Biochemist: The target is a bacterial PilZ domain-containing protein: MTGDDRRRFERKPTSIRVEITHPAFGTIIGFARDISDGGASVLIENQPLPPVGTVVQVRFKKLVGSINSEPTDMRVMHHHRNVVGLMFAPQ
The starting binder is a nanobody: QLQLVESGGGLVQAGGSMRLSCAASGFSFIFSMGWHRQAPGKQRELVAKIILDIPEYDDSVKGRFTISRDNTKNTVYLQMNSLKVEDTAVYYCAARILTRRGSKLYWGQGTQVTVSS

A model of the two together, with the target as the first chain:
Amino acid sequence: MTGDDRRRFERKPTSIRVEITHPAFGTIIGFARDISDGGASVLIENQPLPPVGTVVQVRFKKLVGSINSEPTDMRVMHHHRNVVGLMFAPQ
Amino acid sequence: QLQLVESGGGLVQAGGSMRLSCAASGFSFIFSMGWHRQAPGKQRELVAKIILDIPEYDDSVKGRFTISRDNTKNTVYLQMNSLKVEDTAVYYCAARILTRRGSKLYWGQGTQVTVSS
């Protein structure tokens, strides 16, 4: 058991496509590796990763059903190799 | 008007089963739905949730509880089997909605589940 304890969230593999948009770099396409109520881990290949601390607009595309029609703000929390961790902004 | 309406709670014997329902209305897209519970003297804790059709369970209920979703009715269910006295609590439905600025969490009013020995 590592020290992060997973905080009860189990990692969920997924093929959900994630569109990450910001005026400084346009739209980056990635795939969710992990998704939770607090955020998502997104694999991004062959594109620069959005900088840590950046607030980006995010759209999720489900395998079945609709995507969120309005983008959602998320903060880039960390990088690990080609994976970015995104967190929902607190209300 | 955004609403979460729980039903199905009540009294049940230990070892028994019970099914909770939560109907969501007024939502166009729900990112996650789930159940939390609060026993007397304890903090509210997650029981189970569905995030984009993927279920997740607290360790204390794995193998006994099953969460499922009926997208045609925008309803989530919690099937509770092999109930224990320790499962006694008020069970709250929760829904998370994505907004432009992040997300919002909505709660139902709760339904009492009492497990007698």
């Amino acid at each position: 058991m590592t020290g992060d304890d997973r905080r009860r969230f189990e990692r969920k593999p997924t093929s959900i496509r994630v569109e990450i948009t910001h005026p400084a770099f346009g739209t980056i396409i990635g795939f969710a590796r992990d998704i939770s109520d607090g955020g998502a881990s997104v694999l991004i290949e062959n594109q620069p990763l959005p900088p840590v601390g950046t607030v980006v607009q995010v759209r999720f595309k489900k395998l079945v059903g609709s995507i969120n029609s309005e983008p959602t703000d998320m903060r880039v929390m960390h990088h690990h190799r080609n994976v970015v961790g995104l967190m929902f902004a607190p209300q | 008007q955004l609403q979460l309406v729980e039903s199905g709670g009540g009294l049940v014997q230990a070892g028994g089963s019970m099914r909770l329902s939560c109907a969501a209305s007024g939502f166009s897209f729900i990112f996650s739905m789930g159940w939390h519970r609060q026993a007397p003297g304890k903090q509210r804790e997650l029981v189970a949730k569905i995030i984009l059709d993927i279920p997740e369970y607290d360790d204390s209920v794995k193998g006994r509880f099953t969460i499922s979703r009926d997208n045609t009715k925008n309803t989530v269910y919690l099937q509770m089997n092999s109930l224990k006295v320790e499962d006694t609590a008020v069970y709250y439905c929760a829904a998370r909605i994505l907004t432009r600025r992040g997300s919002k969490l909505y709660w139902g009013q709760g339904t009492q589940v009492t497990v007698s020995s």
Where do they meet?

Structural biologist: The structures, like every gain, loss and tie, are computed rather than measured. Numbering runs sequentially along each chain, without an antibody scheme.

The nanobody covers target strands and neighbouring loops. Its Phe31 in CDR1, Ile51 and Leu52 in CDR2, and Leu98 in CDR3 meet a hydrophobic surface that includes target Ile16, Ile35, Phe60 and Phe88. Binder Lys49 and Arg96 form salt bridges with target Asp37, while binder Asp53 pairs with target Lys62.

Biochemist: What's the verdict on the binder substitution Ser32→Arg?

Structural biologist: Neutral, with predicted binding about unchanged. In CDR1, serine's hydrogen bond to target Asp37 becomes a salt bridge. That aspartate already has positive partners, so another may add little. The starting design remains the running best.

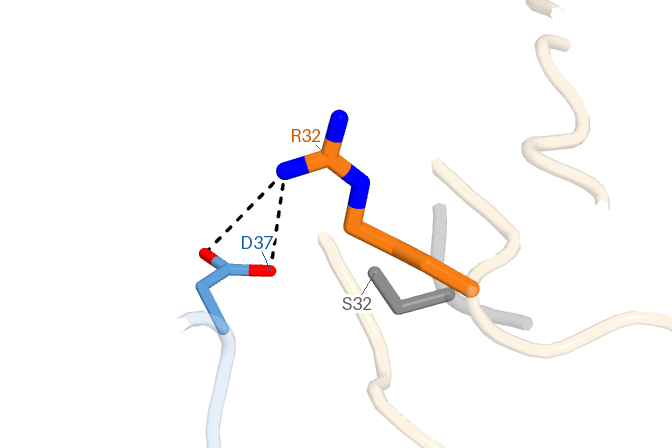
Ser32→Arg beside target Asp37, with the old side chain gray, the new one orange and target residues blue. Each close-up shows one of several predicted models, with close polar atoms joined by dashes; only those that persist from model to model count as bonds in the text.

Biochemist: Tell me what Phe29→Asn does to affinity for the target.

Structural biologist: It raises predicted affinity, and this variant becomes the running best. Both CDR1 residues rest against target Asn68, but asparagine adds a hydrogen bond to the backbone of target Ser69. A small amide plausibly suits this polar loop. Binder Phe31 also gains contact with target Asp37, and binder Leu52 with target Ile67.

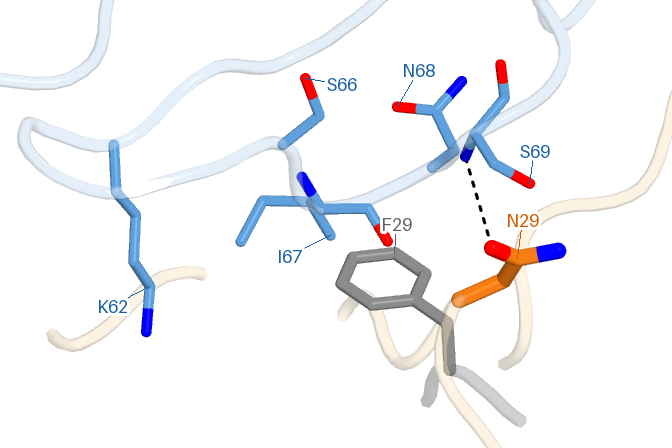
Phe29→Asn near target Ile67, Asn68 and Ser69.

Biochemist: Does binding rise after Arg96→Ile?

Structural biologist: No, it is predicted to stay about flat, so arginine remains. Isoleucine at this CDR3 position still touches target Asp37 but loses the salt bridge and a hydrogen bond to its backbone. Those bonds seem dispensable, perhaps because binder Lys49 can also balance the charge.

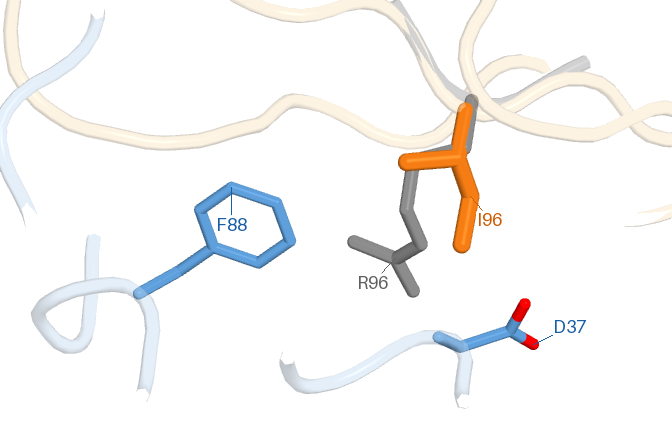
Arg96→Ile with target Asp37 and Phe88.

Biochemist: Is the Ile54→Leu + Arg100→Asn + Ser103→Phe variant a stronger binder than the running best?

Structural biologist: No, it is predicted to be far weaker and is dropped. In the running best, binder Ile54 grazes target Thr14 and Ile35, binder Arg100 bonds backbone to backbone with target Asp73, and binder Ser103 lies against target Phe88. A bulky ring might crowd that spot, but the variant has no reliable placement, and no substitution can be singled out.

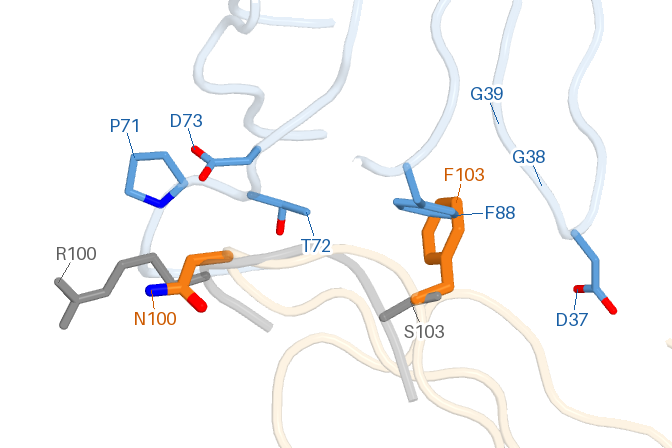
Ser103→Phe and Arg100→Asn laid onto the earlier design's pose, near target Thr72, Asp73 and Phe88.

Biochemist: Does Arg96→Ile + Arg101→Gly + Ser103→Ala sacrifice binding strength?

Structural biologist: No, modelled strength is roughly preserved, and the running best stands. Isoleucine again keeps contact with target Asp37 without the polar bonds. Glycine loses arginine's hydrogen bond and close contact with target Gln91, while alanine touches target Phe88 as serine does. Together, these CDR3 arginines appear replaceable.

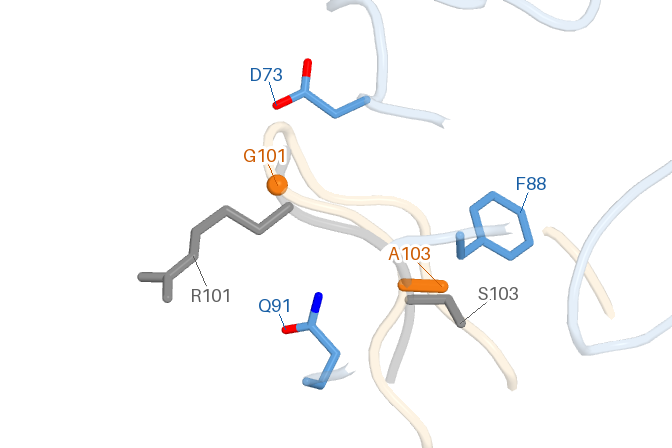
Arg101→Gly and Ser103→Ala with target Asp73, Phe88 and Gln91.

Biochemist: Is Ile51→Val + Arg96→Lys + Gly102→Glu harmful or helpful to the complex?

Structural biologist: Very harmful in the prediction, so none is kept. Beforehand, isoleucine covers target Ile35 and Ser36, arginine pairs with target Asp37, and glycine skims target Thr72, Asp73, Phe88 and Ala89. Valine might cover less, and glutamate might repel target Asp73, but the new arrangement is too uncertain to tell.

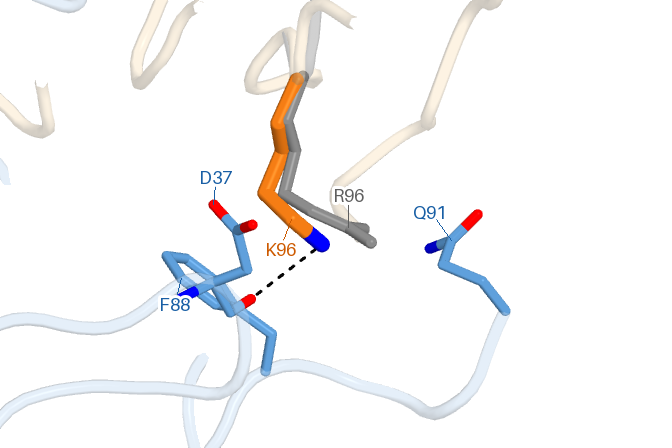
Arg96→Lys with target Asp37, Phe88 and Gln91.

Biochemist: What's the verdict on Thr99→Asn + Arg101→Ser + Ser103→Ala?

Structural biologist: Favourable: predicted binding improves, and all three join Asn29 in the running best. Binder position 99 keeps its backbone hydrogen bond to target Thr72, and position 103 stays against target Phe88. Binder Ser101 gives up arginine's bond to target Gln91 and only brushes the surface. These contacts don't explain the gain, which belongs to the combination.

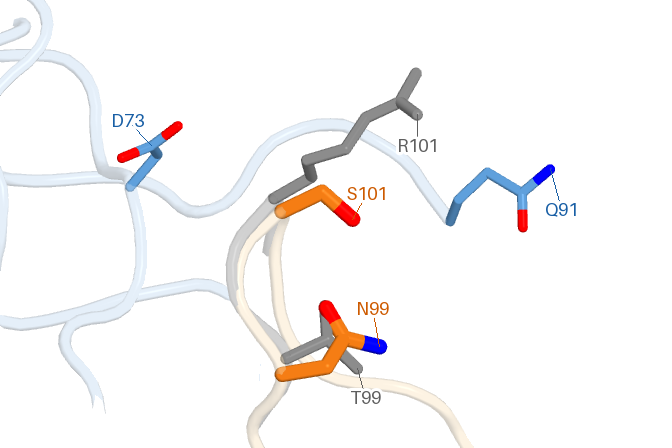
Arg101→Ser and Thr99→Asn with target Asp73 and Gln91.

Biochemist: Tell me what Phe31→Val + Asp53→Trp + Arg100→Asn does to affinity.

Structural biologist: It lowers expected affinity sharply and is set aside. Valine shrinks a side chain that spans target Ile35, Phe60 and Phe88. The other substitutions remove the charges that pair with target Lys62 and Asp73 in the running best. Any of these losses could matter, and no dependable model of the new contacts emerges.

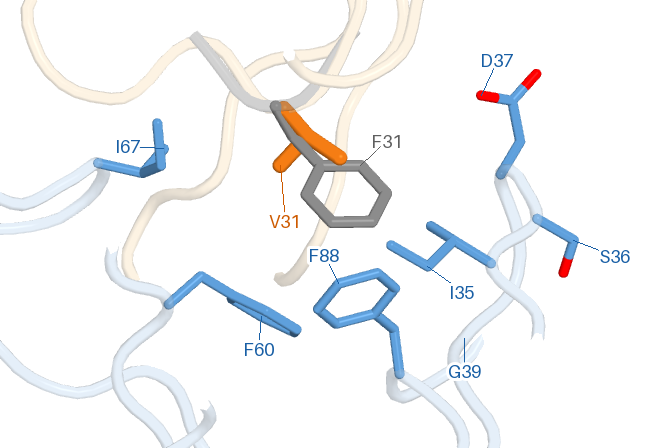
Phe31→Val laid onto the earlier design's pose, near target Ile35, Phe60 and Phe88.

Biochemist: Does binding rise after Ile51→Thr + Leu52→Phe + Arg100→Lys?

Structural biologist: No, computed binding falls steeply, so the running best holds. Threonine brings polarity to the contact with target Ile35, and phenylalanine may not fit leucine's place among target Ile16, Ile35, Phe60 and Ile67. Lysine retains a charge that could pair with target Asp73. With the variant's placement unresolved, the cause stays open.

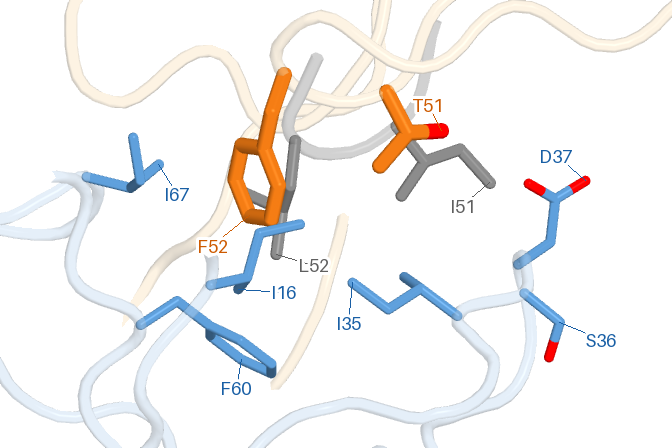
Leu52→Phe and Ile51→Thr with target Ile16, Ile35, Phe60 and Ile67.

Biochemist: Is the Leu105→Lys variant a stronger binder than the running best?

Structural biologist: No, it is predicted to be about equivalent, and leucine stays. Neither side chain makes lasting contact with the target, which probably explains why this CDR3 position accepts a charge.

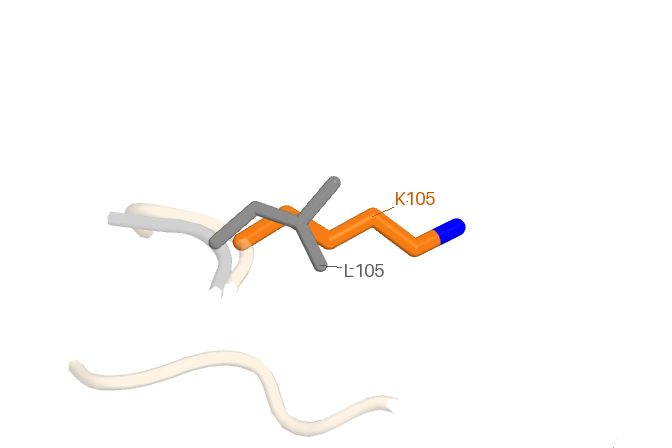
Leu105→Lys, with no target residue close enough to draw.

Biochemist: Does Gly102→Val sacrifice binding strength?

Structural biologist: Yes, much of the predicted strength is lost, so glycine stays. It lightly touches target Thr72 and Phe88, whereas valine leans against target Gln91. That new contact doesn't explain the loss. Glycine allows backbone angles that branched valine resists, so CDR3 may need it for its shape.

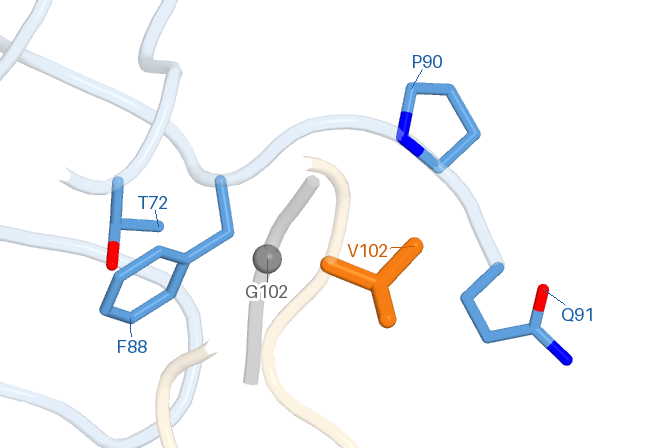
Gly102→Val with target Thr72, Phe88, Pro90 and Gln91.

Biochemist: Is Asn29→Thr harmful or helpful to the complex?

Structural biologist: Harmful, as modelled, so asparagine is retained. In the running best it touches target Asn68. Threonine keeps that contact, reaches target Ile67 and hydrogen-bonds to its backbone. The contacts leave the decline unexplained, showing that extra interactions need not improve a design.

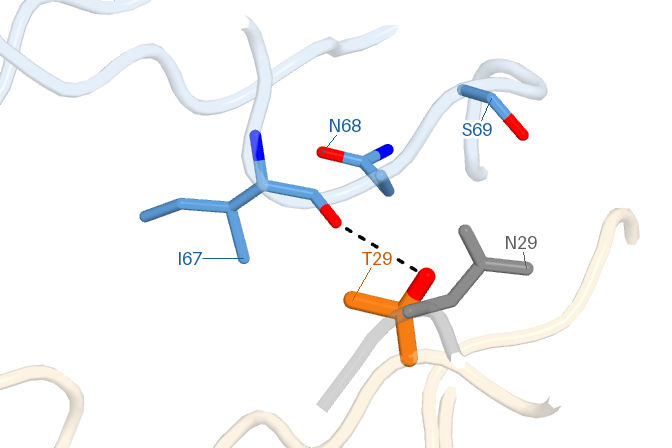
Asn29→Thr with target Ile67, Asn68 and Ser69.

Biochemist: What's the verdict on Asn29→Arg + Phe31→Asp + Ile51→Arg?

Structural biologist: Unfavourable, with far weaker predicted binding, and nothing carries forward. Besides altering the residue beside target Asn68, it puts charges where binder Phe31 and Ile51 together cover target Ile35, Phe60 and Phe88. Burying charge against hydrophobic groups is costly, a plausible cause, although no trustworthy bound structure supports it.

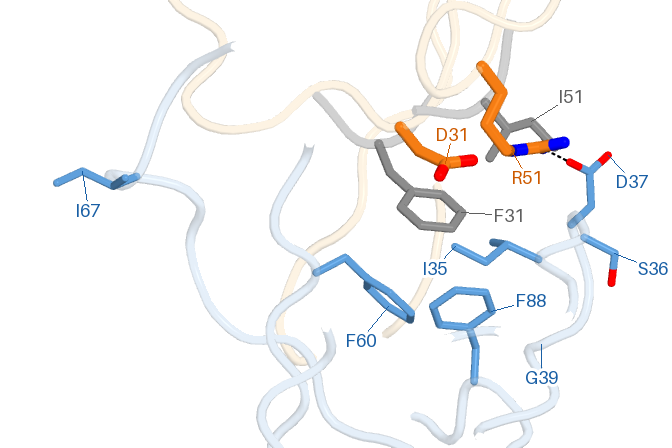
Ile51→Arg and Phe31→Asp with target Ile35, Asp37, Phe60 and Phe88.

Biochemist: Tell me what Arg96→His does to affinity.

Structural biologist: It leaves computed affinity about unchanged, and the running best keeps arginine. Histidine stays against target Asp37, with a hydrogen bond replacing the salt bridge. As with isoleucine, a full positive charge seems optional here.

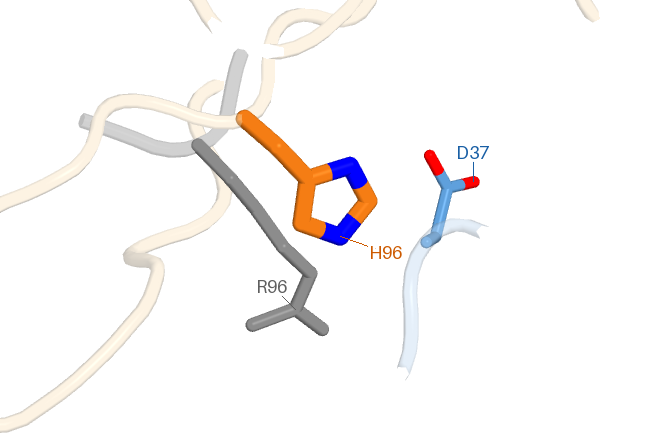
Arg96→His beside target Asp37.

Biochemist: Does binding rise after Ile51→Tyr + Asp53→Tyr + Arg96→Glu?

Structural biologist: No, it is predicted to fall a long way, and the variant is discarded. Tyrosines replace both the compact side chain against target Ile35 and the charge paired with target Lys62. Glutamate could repel target Asp37, which differs from merely losing a salt bridge. These remain possibilities, since the variant has no well-defined position on the target.

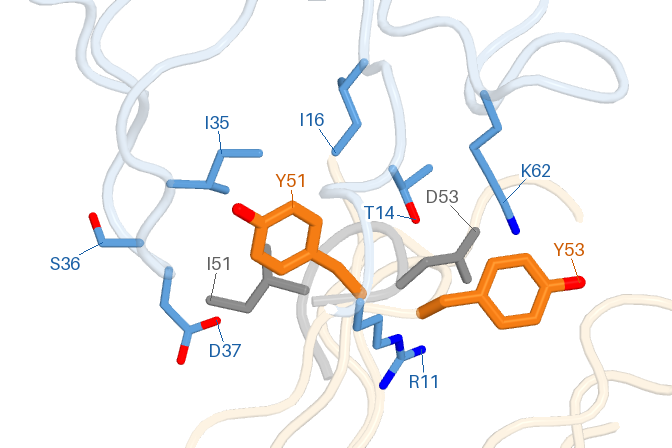
Ile51→Tyr and Asp53→Tyr laid onto the earlier design's pose, near target Ile35, Ser36 and Lys62.

Biochemist: Is the Leu98→His variant a stronger binder than the running best?

Structural biologist: No, far weaker by prediction, so leucine remains. It nestles against target Phe60, Asn68 and Phe88, while the histidine variant cannot be placed with confidence. A flat, polar ring is probably a poor replacement for leucine on this largely hydrophobic patch.

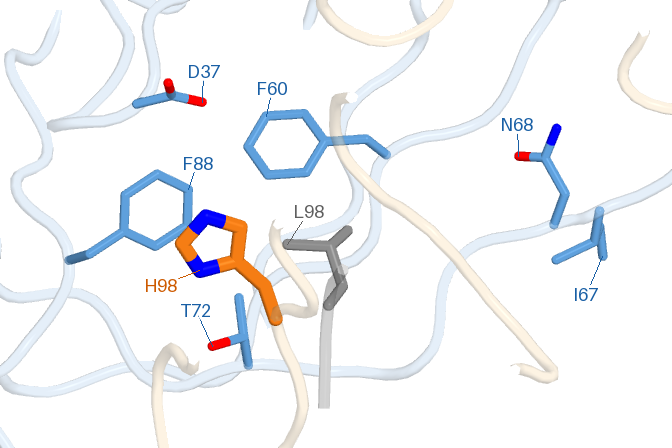
Leu98→His with target Phe60, Asn68 and Phe88.

Biochemist: Does Phe31→Tyr sacrifice binding strength?

Structural biologist: No, predicted strength improves, making this the running best. The ring keeps target Phe60 and Phe88 as neighbours and trades contact with target Ile35 for Asp37. Tyrosine also hydrogen-bonds to the backbone of target Ser36 and Gly39, and binder Ile51 gains contact with target Asp37. The hydroxyl probably helps by finding polar partners while the ring preserves aromatic packing.

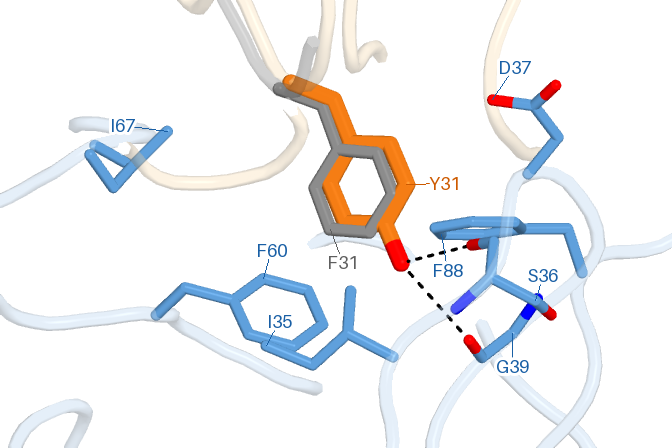
Phe31→Tyr with target Ser36, Asp37, Gly39, Phe60 and Phe88.

Biochemist: Which design comes out best overall?

Structural biologist: The one carrying Phe29→Asn + Phe31→Tyr + Thr99→Asn + Arg101→Ser + Ser103→Ala. It is predicted to bind far better than the start, with a confidently modelled interface. Its sequence is: QLQLVESGGGLVQAGGSMRLSCAASGFSNIYSMGWHRQAPGKQRELVAKIILDIPEYDDSVKGRFTISRDNTKNTVYLQMNSLKVEDTAVYYCAARILNRSGAKLYWGQGTQVTVSS

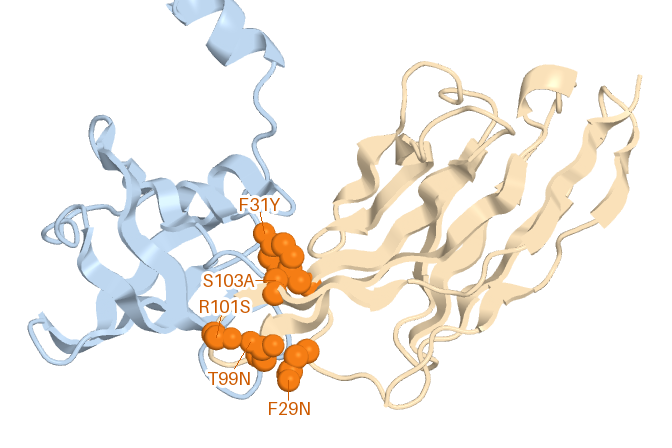
The whole final complex, with the target pale blue, the binder pale orange and side chains that differ from the start as orange spheres.

Biochemist: So what does this target want from a binder?

Structural biologist: The predictions favour a hydrophobic centre with well-placed polar groups. Binder Tyr31 and Leu98 cover target Phe60 and Phe88, with the tyrosine also bonding to target backbone. Aliphatic Ile51 and Leu52 on the binder cover target Ile35, though the evidence for keeping them comes only from combined substitutions.

Around that centre, the models prefer asparagine to phenylalanine or threonine at binder position 29. They retain salt bridges from binder Lys49, Asp53 and Arg100 to target Asp37, Lys62 and Asp73 respectively, none tested alone. In CDR3 they favour Asn99, Ser101 and Ala103 as a set, with backbone bonds to target Thr72 and Asp73 intact. Binder position 96 tolerates isoleucine or histidine, and 105 tolerates lysine.

The predictions argue against histidine at binder position 98, valine in place of Gly102 and, less certainly, charges in the hydrophobic centre or extra bulk at 51, 52 and 103.